# Editing a minibinder against an archaeal nucleotidyltransferase domain protein

The target is a nucleotidyltransferase domain-containing protein from Archaea, possibly just one domain of it.

Target sequence: MELEECGKLGRIQPEYVDLLREYCSAMERHFAGDLISICVFGSVARGESEPSSDIDVMVVAENLPQDAGERTRSTNYIHEALKKTDARARLKSLGRSTLISDIFLTPQEVQRHPPILIDMVEDAVILYDRGGFIRKVLTNLKEKLEKMGARRISTKRGYLWILKPNIKPSEVVEV

Starting binder: MWENLAKVKSKNFELYLYKNPDEPDSDGFYYIIVRFPNGKSMLLIVRTSNDMPKEEKEEYLKSLANDSEFLKFLKEQ

Computed backbone of the complex, before any changes:
């Protein structure tokens, strides 16, 4: 199946596109009706990847095991199969890392706004999105961050977000 | 309760580095509390490429404490 609703592939450097299409197809077969969303984030999503950069991916699906290690183990065969594709060979021949660093979250975990989502609000490239689930989550989170006055600053060591300008250490941010 | 992983004292503020141990997939994510002499504080979230080894945590805070864009932002507050 082609990458539906994925109109932003233009930011992703073209050498990654074929591998990401293979990845999405494999994840769609694995999760079937449980698959909700797939997003690329990080330097690849920003078009800023370096040769050693991982390809950071978030997969949202129903009915995931509670244990994060089991989520990774149950999909490891997909990564092994991708090693045999022409797409992976082409990316490798260009001297780029082919490592897809994926994480798997349930819709409930996503809606608790784990910190990885804050990083995605500006930069994520949506590859698959059932019913607009992740697009809506990110849009709502962006509005929430704007209302609280959150800002992103670029420093020499990377990006940082100012979440609450006047808090005490005992306050826990729930986003 | 979050554990303080590193601390740096600068002329006009202190930086305290934390992780939230209950967050899934927190590799490379940290919280920083900026504490000012007037008793006010600020919460930041930062992303590094990967979790920092122990010896790099203090270096990171020192680098941030001297970062021109960060210092400019603090002066605007």
């Amino acid at each position: 199946m082609e990458l539906e609703e994925c109109g932003k592939l233009g930011r992703i450097q073209p050498e990654y596109v074929d591998l990401l299409r293979e990845y999405c197809s494999a994840m769609e077969r694995h999760f079937a009706g449980d698959l909700i969303s797939i997003c690329v984030f990080g330097s690849v999503a920003r078009g800023e990847s370096e040769p050693s950069s991982d390809i950071d991916v978030m997969v949202v699906a129903e009915n995931l095991p509670q244990d994060a290690g089991e989520r990774t183990r149950s999909t490891n065969y997909i990564h092994e199969a991708l090693k045999k594709t022409d797409a992976r060979a082409r990316l490798k021949s260009l001297g780029r890392s082919t490592l897809i660093s994926d994480i798997f979250l349930t819709p409930q975990e996503v809606q608790r706004h784990p910190p990885i989502l804050i990083d995605m609000v500006e930069d994520a490239v949506i590859l698959y999105d059932r019913g607009g689930f992740i697009r809506k989550v990110l849009t709502n989170l962006k509005e929430k961050l704007e209302k609280m006055g959150a800002r992103r600053i670029s420093t020499k060591r990377g990006y940082l977000w100012i979440l609450k300008p006047n808090i005490k250490p005992s306050e826990v941010v729930e986003v | 309760m979050w554990e303080n992983l590193a601390k740096v004292k600068s002329k006009n503020f202190e930086l305290y580095l934390y992780k939230n141990p209950d967050e899934p997939d927190s590799d490379g994510f940290y919280y920083i509390i900026v504490r000012f002499p007037n008793g006010k504080s600020m919460l930041l979230i930062v992303r590094t490429s990967n979790d920092m080894p122990k010896e790099e945590k203090e270096e990171y805070l020192k680098s941030l404490a001297n970062d021109s864009e960060f210092l400019k932002f603090l002066k605007e507050q």

All structures and binding outcomes here are computed predictions, not measurements.

## 1. I45→L

The binder's I45 sits in its fourth strand, where it forms a backbone hydrogen bond with target W161 and rests against L163. The edit brings a large predicted gain, and this variant becomes the current lead.

L45 keeps those contacts and also reaches target P115 and I118. Leucine branches farther from the backbone than isoleucine, which probably lets it fit this nonpolar patch better.

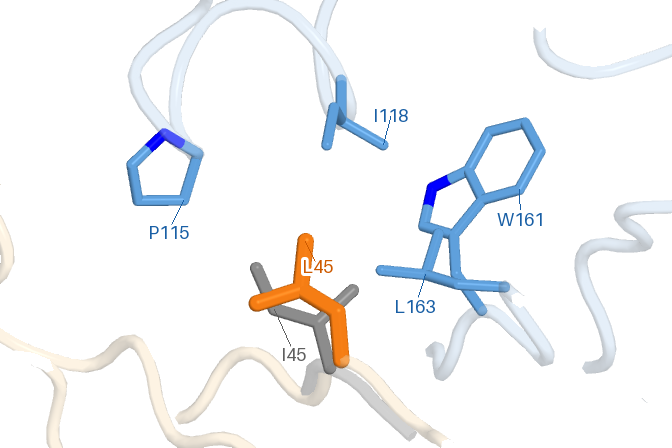
I45→L beside target P115, I118, W161 and L163, with the old side chain gray, the new one orange and target residues blue. Throughout, dashed lines are the polar contacts of just the one model drawn; only those that persist from model to model count as bonds in the text.

## 2. K40→L

Earlier in that strand, binder K40 only grazes target N166, I167 and P169. Computed binding holds steady, so the current lead stays. L40 leans on target K168, but a nonpolar contact at this fringe apparently adds little.

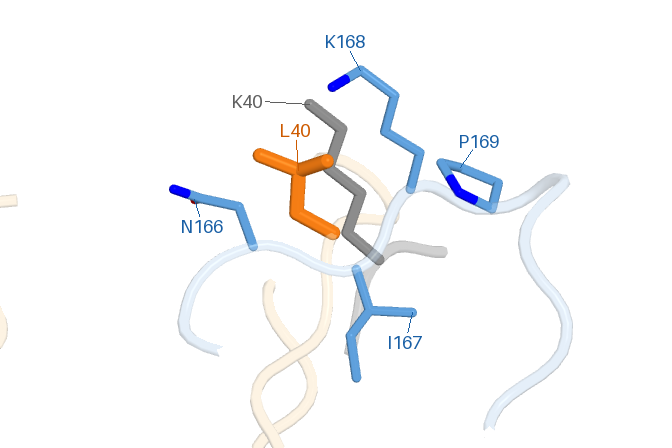
K40→L near target N166, I167, K168 and P169.

## 3. Y60→Q and D67→S

Y60, in the binder's first helix, lies against target R157. Its loop residue D67 touches target T155 and hydrogen-bonds to the K156 backbone. Together the edits are predicted to be harmful, and both are dropped.

Q60 retains R157 and hydrogen-bonds to T155, but S67 only brushes target I153 and S154. The binder shifts, losing the salt bridge from its R47 to target D119 and the contact from its M42 to target I162. These losses may outweigh the new bond, though neither edit can be blamed alone.

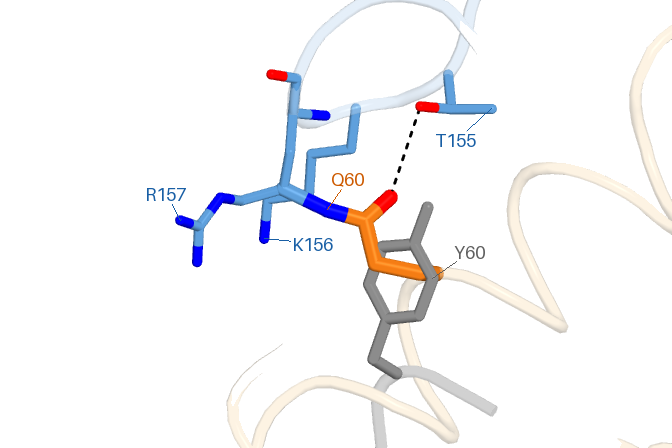
Y60→Q with target T155, K156 and R157.

## 4. L44→A

L44, in the binder's fourth strand, contacts target I162. The edit is predicted to be harmless but no improvement, and it is not kept. A44 touches both L160 and I162, while binder F70 gains contact with target L160, perhaps compensating for the smaller side chain.

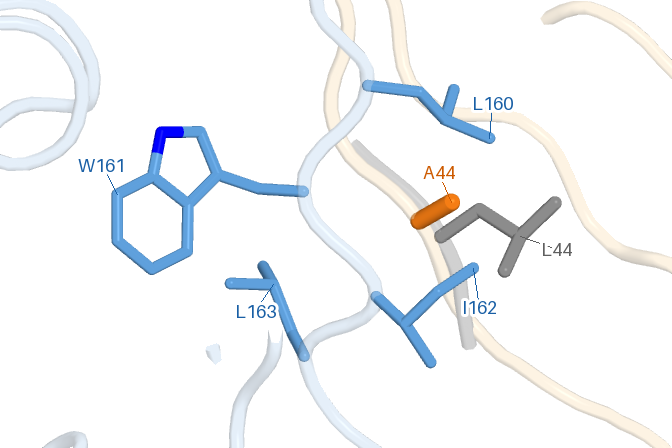
L44→A opposite target L160, W161, I162 and L163.

## 5. F73→Q and E76→D

In the binder's second helix, F73 lies across target R151, I153 and I162, and E76 skims R151. This variant is more likely to bind, by the model, and becomes the current lead.

The binder settles into a new position. Q73 hydrogen-bonds to the target's S154 backbone and touches T155, while D76 has no lasting contact. Binder P24 now meets target E109 and R112, although the first helix gives up some packing. Glutamine's amide plausibly suits the exposed backbone here, but the paired edits and the shift prevent a firm attribution.

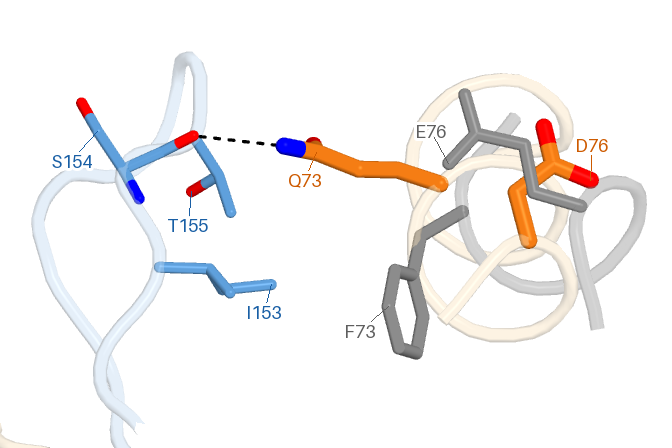
F73→Q and E76→D near target I153, S154 and T155, with the old binder overlaid on the new pose.

## 6. F29→Y and S41→R

F29, in the binder's third strand, rests on target P115, I116 and D119. Binder S41 touches target I167 and pairs with its backbone. The predicted effect is neutral, and neither edit is kept.

Y29 adds a hydrogen bond to D119, but binder R47 loses its salt bridge to that residue, so the changes may cancel. R41 keeps the backbone pairing, which needs no particular side chain.

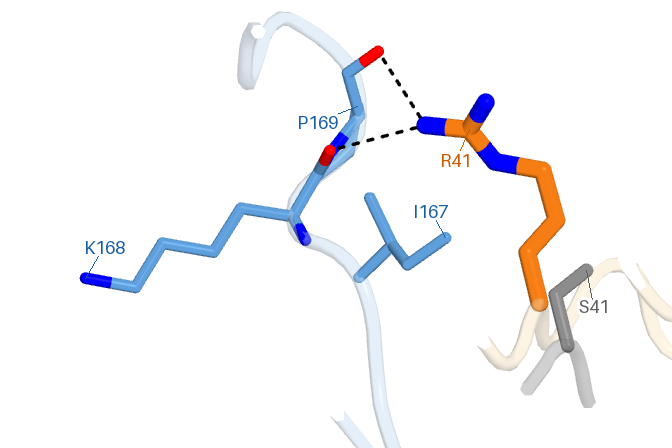
S41→R beside target I167, K168 and P169.

## 7. L64→K and L74→W

L64, in the binder's first helix, touches target R157, and L74, in its second, touches target I162. Computed binding goes down sharply, so the current lead stands.

K64 has no lasting target contact. W74 still meets I162, but binder V46 loses target L160. The bulky tryptophan may disturb nearby packing, or lysine may be a poor substitute for leucine; this variant cannot separate the two.

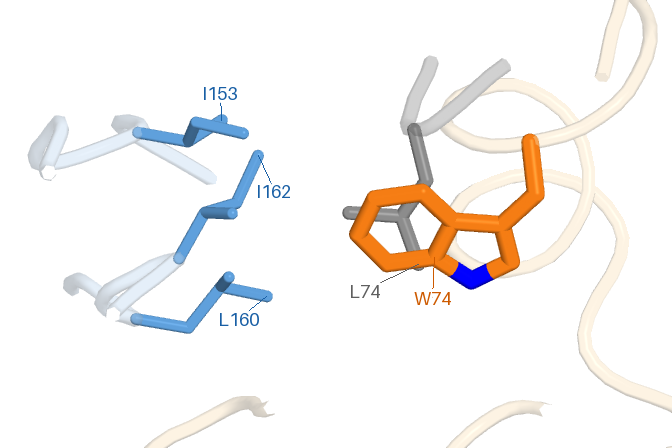
L74→W near target I153, L160 and I162.

## 8. K40→R and L45→R

Binder K40 lightly touches target N166, while L45 sits against target P115, I118 and L163 and pairs with the W161 backbone. The model finds this variant about as likely to bind as the current lead, which is retained.

R40 hydrogen-bonds to N166 and the target's P165 backbone. R45 keeps the strand pairing and L163, forms a salt bridge with target D119 and hydrogen-bonds to the P115 backbone, but loses I118. The polar gains seem only to offset lost packing.

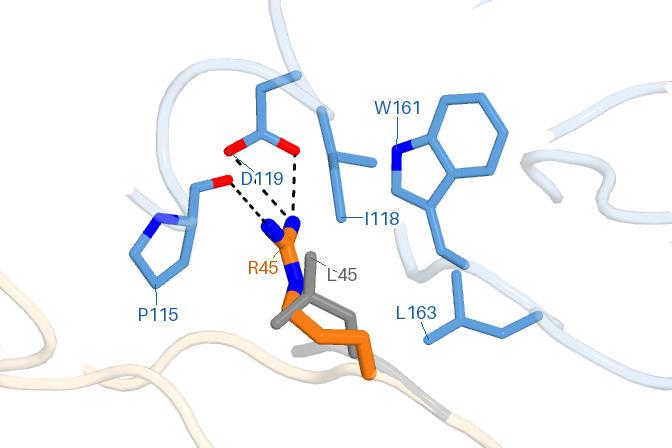
L45→R among target P115, I118, D119, W161 and L163.

## 9. D25→I and F29→Y

The binder's loop residue D25 makes only glancing contact with target I103 and L105, and F29 lies on target P115, I116 and D119. The predicted effect is positive, and both edits enter the current lead.

I25 nestles against I103 and L105, replacing a charge with a nonpolar group beside hydrophobic residues. Y29 again hydrogen-bonds to D119, and binder D22 gains a backbone hydrogen bond to target R112. Since F29→Y brought no predicted gain in variant 6, I25 is the likelier contributor, though it is not tested alone.

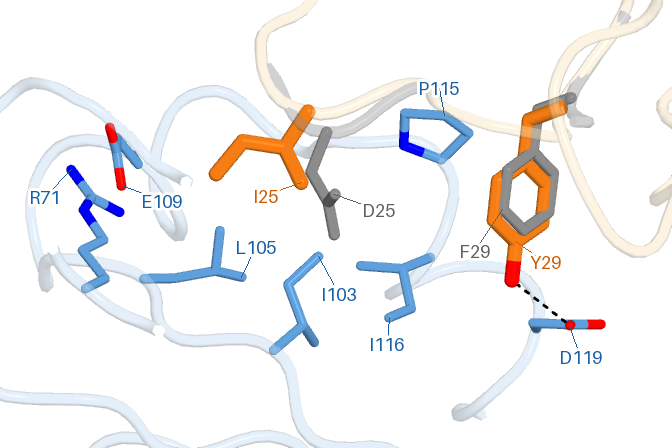
D25→I and F29→Y with target R71, I103, L105, E109, P115, I116 and D119.

## 10. L44→A

This edit returns on the updated binder, where L44 still contacts target I162. The result is a predicted loss, and leucine stays.

A44 now touches L160 but not I162, and binder L43 loses target I167. In variant 4, alanine kept the I162 contact, which may explain the difference. An edit's effect can depend on the design around it.

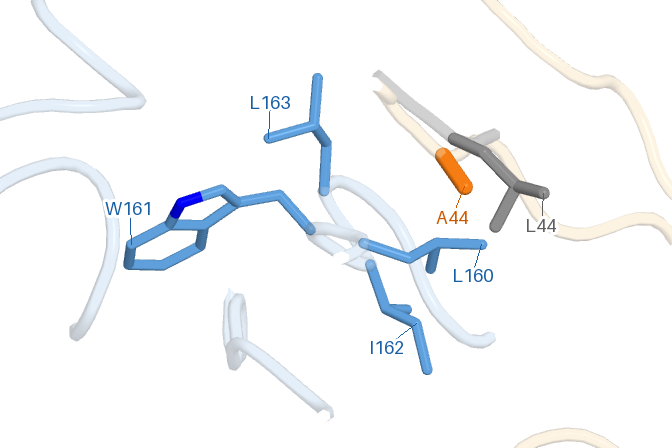
L44→A facing target L160, W161, I162 and L163.

## 11. K40→E and L45→M

Binder K40 grazes target N166, and L45 occupies the patch formed by target P115, I118 and L163. Computed binding is essentially unchanged, and the pair is set aside.

M45 preserves leucine's contacts and adds packing with target W161, suggesting that another flexible nonpolar chain can serve here. E40 stays peripheral despite the reversed charge.

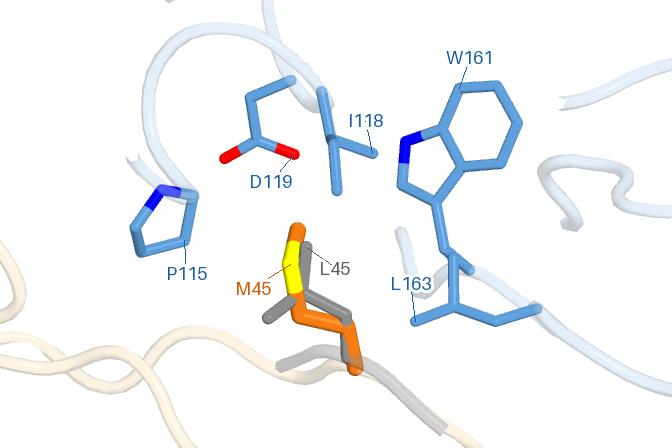
L45→M among target P115, I118, D119, W161 and L163.

## 12. F70→V

F70, in the binder's second helix, contacts target T155 and L160. The variant is less likely to bind, by the model, and is discarded.

V70 reaches T155 but not L160, and binder Q73 loses its hydrogen bond to the target's S154 backbone. The aromatic ring probably both fills this space and helps position the helix.

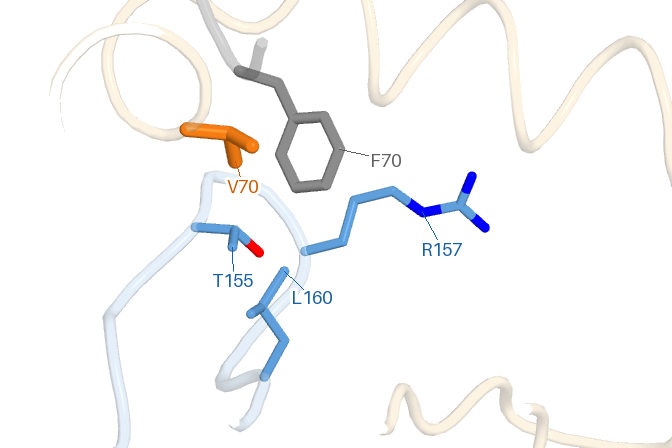
F70→V near target T155, R157 and L160.

## 13. G39→I and L64→R

G39, in the binder's fourth strand, has no stable target contact, while L64 rests against target R157. There is no clear predicted gain or loss, so the current lead remains.

I39 makes no stable contact either. R64 still lies against R157 despite their like charges. This suggests that positive charge at position 64 is not enough to explain the predicted loss in variant 7.

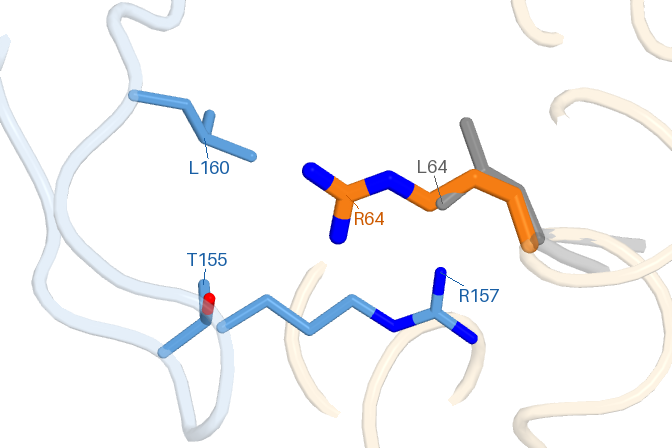
L64→R beside target T155, R157 and L160.

## 14. P21→I

P21 lies in a binder loop with no sustained target contact. The edit leaves computed binding level and is not carried forward. I21 also stays clear of the target, so it presumably has nothing to grip.

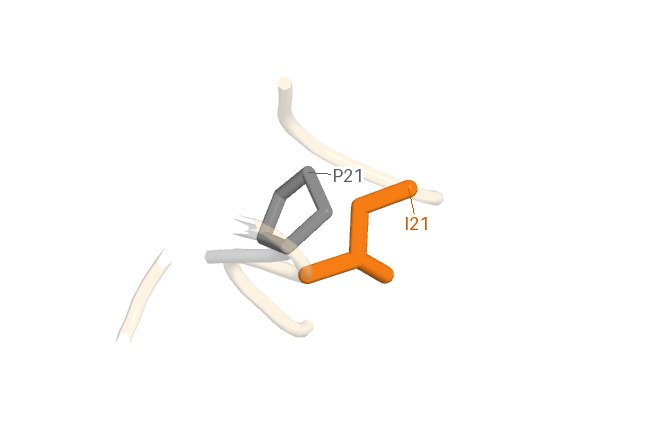
P21→I, with no target residue close enough to be drawn.

## 15. L44→F

Binder L44, against target I162, is replaced by an aromatic residue. The predicted effect is negative, and the edit is dropped.

F44 spreads across target L160, W161 and I162, but its binder neighbors suffer: M42 loses I162 and L43 loses I167. The larger ring may disrupt the strand's fit even as it touches more of the target.

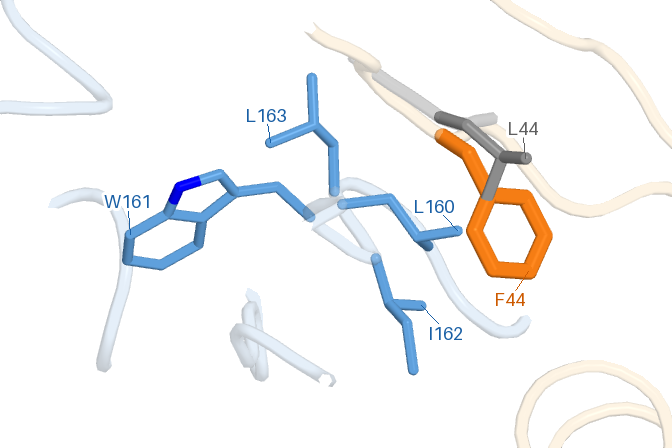
L44→F against target L160, W161, I162 and L163.

## 16. L44→F and Q73→Y

Binder L44 contacts target I162, and Q73 touches target T155 and hydrogen-bonds to the S154 backbone. The pair produces a large predicted loss, leaving the current lead in place.

F44 makes the same contacts as in variant 15. Y73 lies on target R151, I153 and I162, as the original phenylalanine did, and gives up the S154 bond. The predicted loss exceeds that of L44→F alone, which supports glutamine over an aromatic residue at position 73.

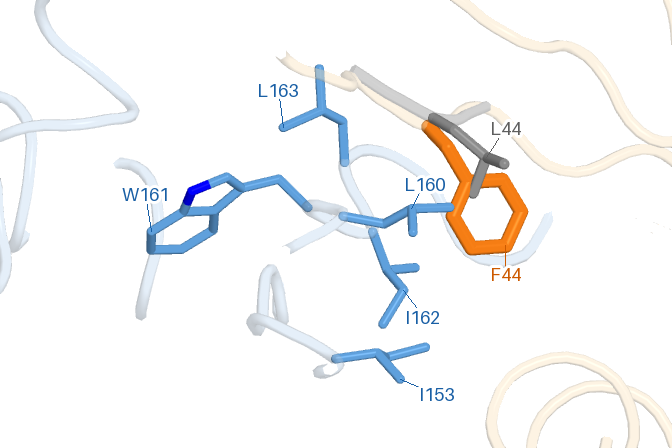
L44→F with target I153, L160, W161, I162 and L163.

## 17. E23→A and Y29→H

The binder's loop residue E23 touches target P115. Its Y29 rests on target P115, I116 and D119 and hydrogen-bonds to D119. Computed binding goes down, and neither edit is kept.

A23 still touches P115. H29 keeps the hydrogen bond but no longer packs against D119, and binder S26 loses P115. The smaller ring may cover this patch less well, although E23→A could also contribute.

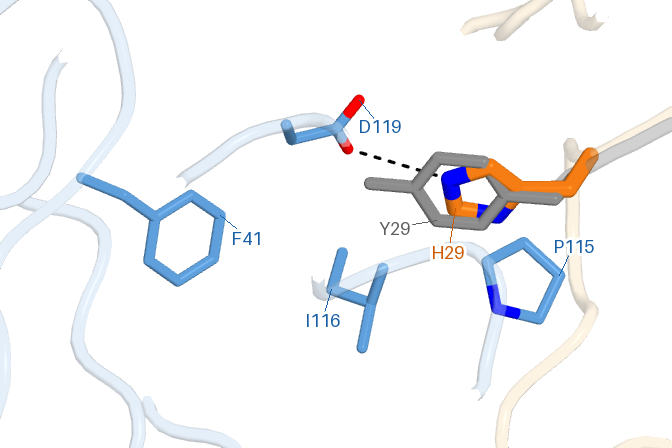
Y29→H near target F41, P115, I116 and D119.

## The resulting design and what the target favors

The best design is variant 9, which carries D25→I, F29→Y, I45→L, F73→Q and E76→D. It is far more likely to bind than the starting design, by the model, and its interface is predicted with confidence.

Final binder: MWENLAKVKSKNFELYLYKNPDEPISDGYYYIIVRFPNGKSMLLLVRTSNDMPKEEKEEYLKSLANDSEFLKQLKDQ

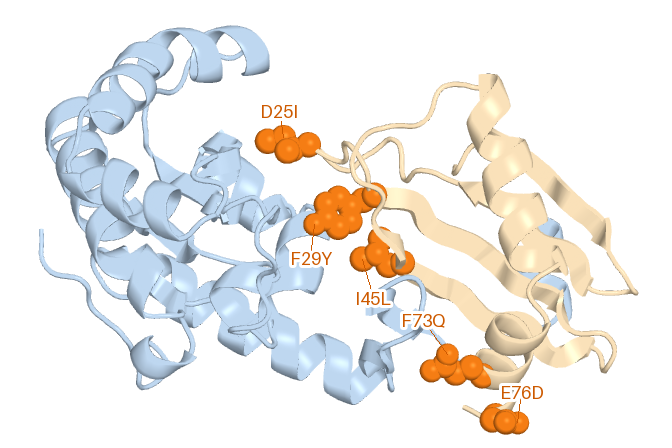
The final complex, with the target pale blue, the binder pale orange and side chains that differ from the start as orange spheres.

The predictions favor an interface built on strand pairing, with binder S41, L43 and L45 bonding to the target backbone at I167, L163, K164 and W161. Binder position 45 suits leucine, which reaches target P115 and I118; methionine and arginine appear tolerable in paired edits. Position 44 does best with leucine against target I162.

On one flank, the model favors nonpolar I25 against target I103 and L105, together with aromatic Y29 over P115, I116 and D119. On the other, it favors a large ring at binder position 70 against target L160, and glutamine at 73 bonding to the S154 backbone.

The predictions argue against shrinking binder F70, shrinking or enlarging L44, and returning an aromatic residue to position 73. The pairs Y60→Q with D67→S, L64→K with L74→W, and E23→A with Y29→H are also predicted to be harmful. Edits at the binder's peripheral positions 21, 39 and 40 bring no predicted gain.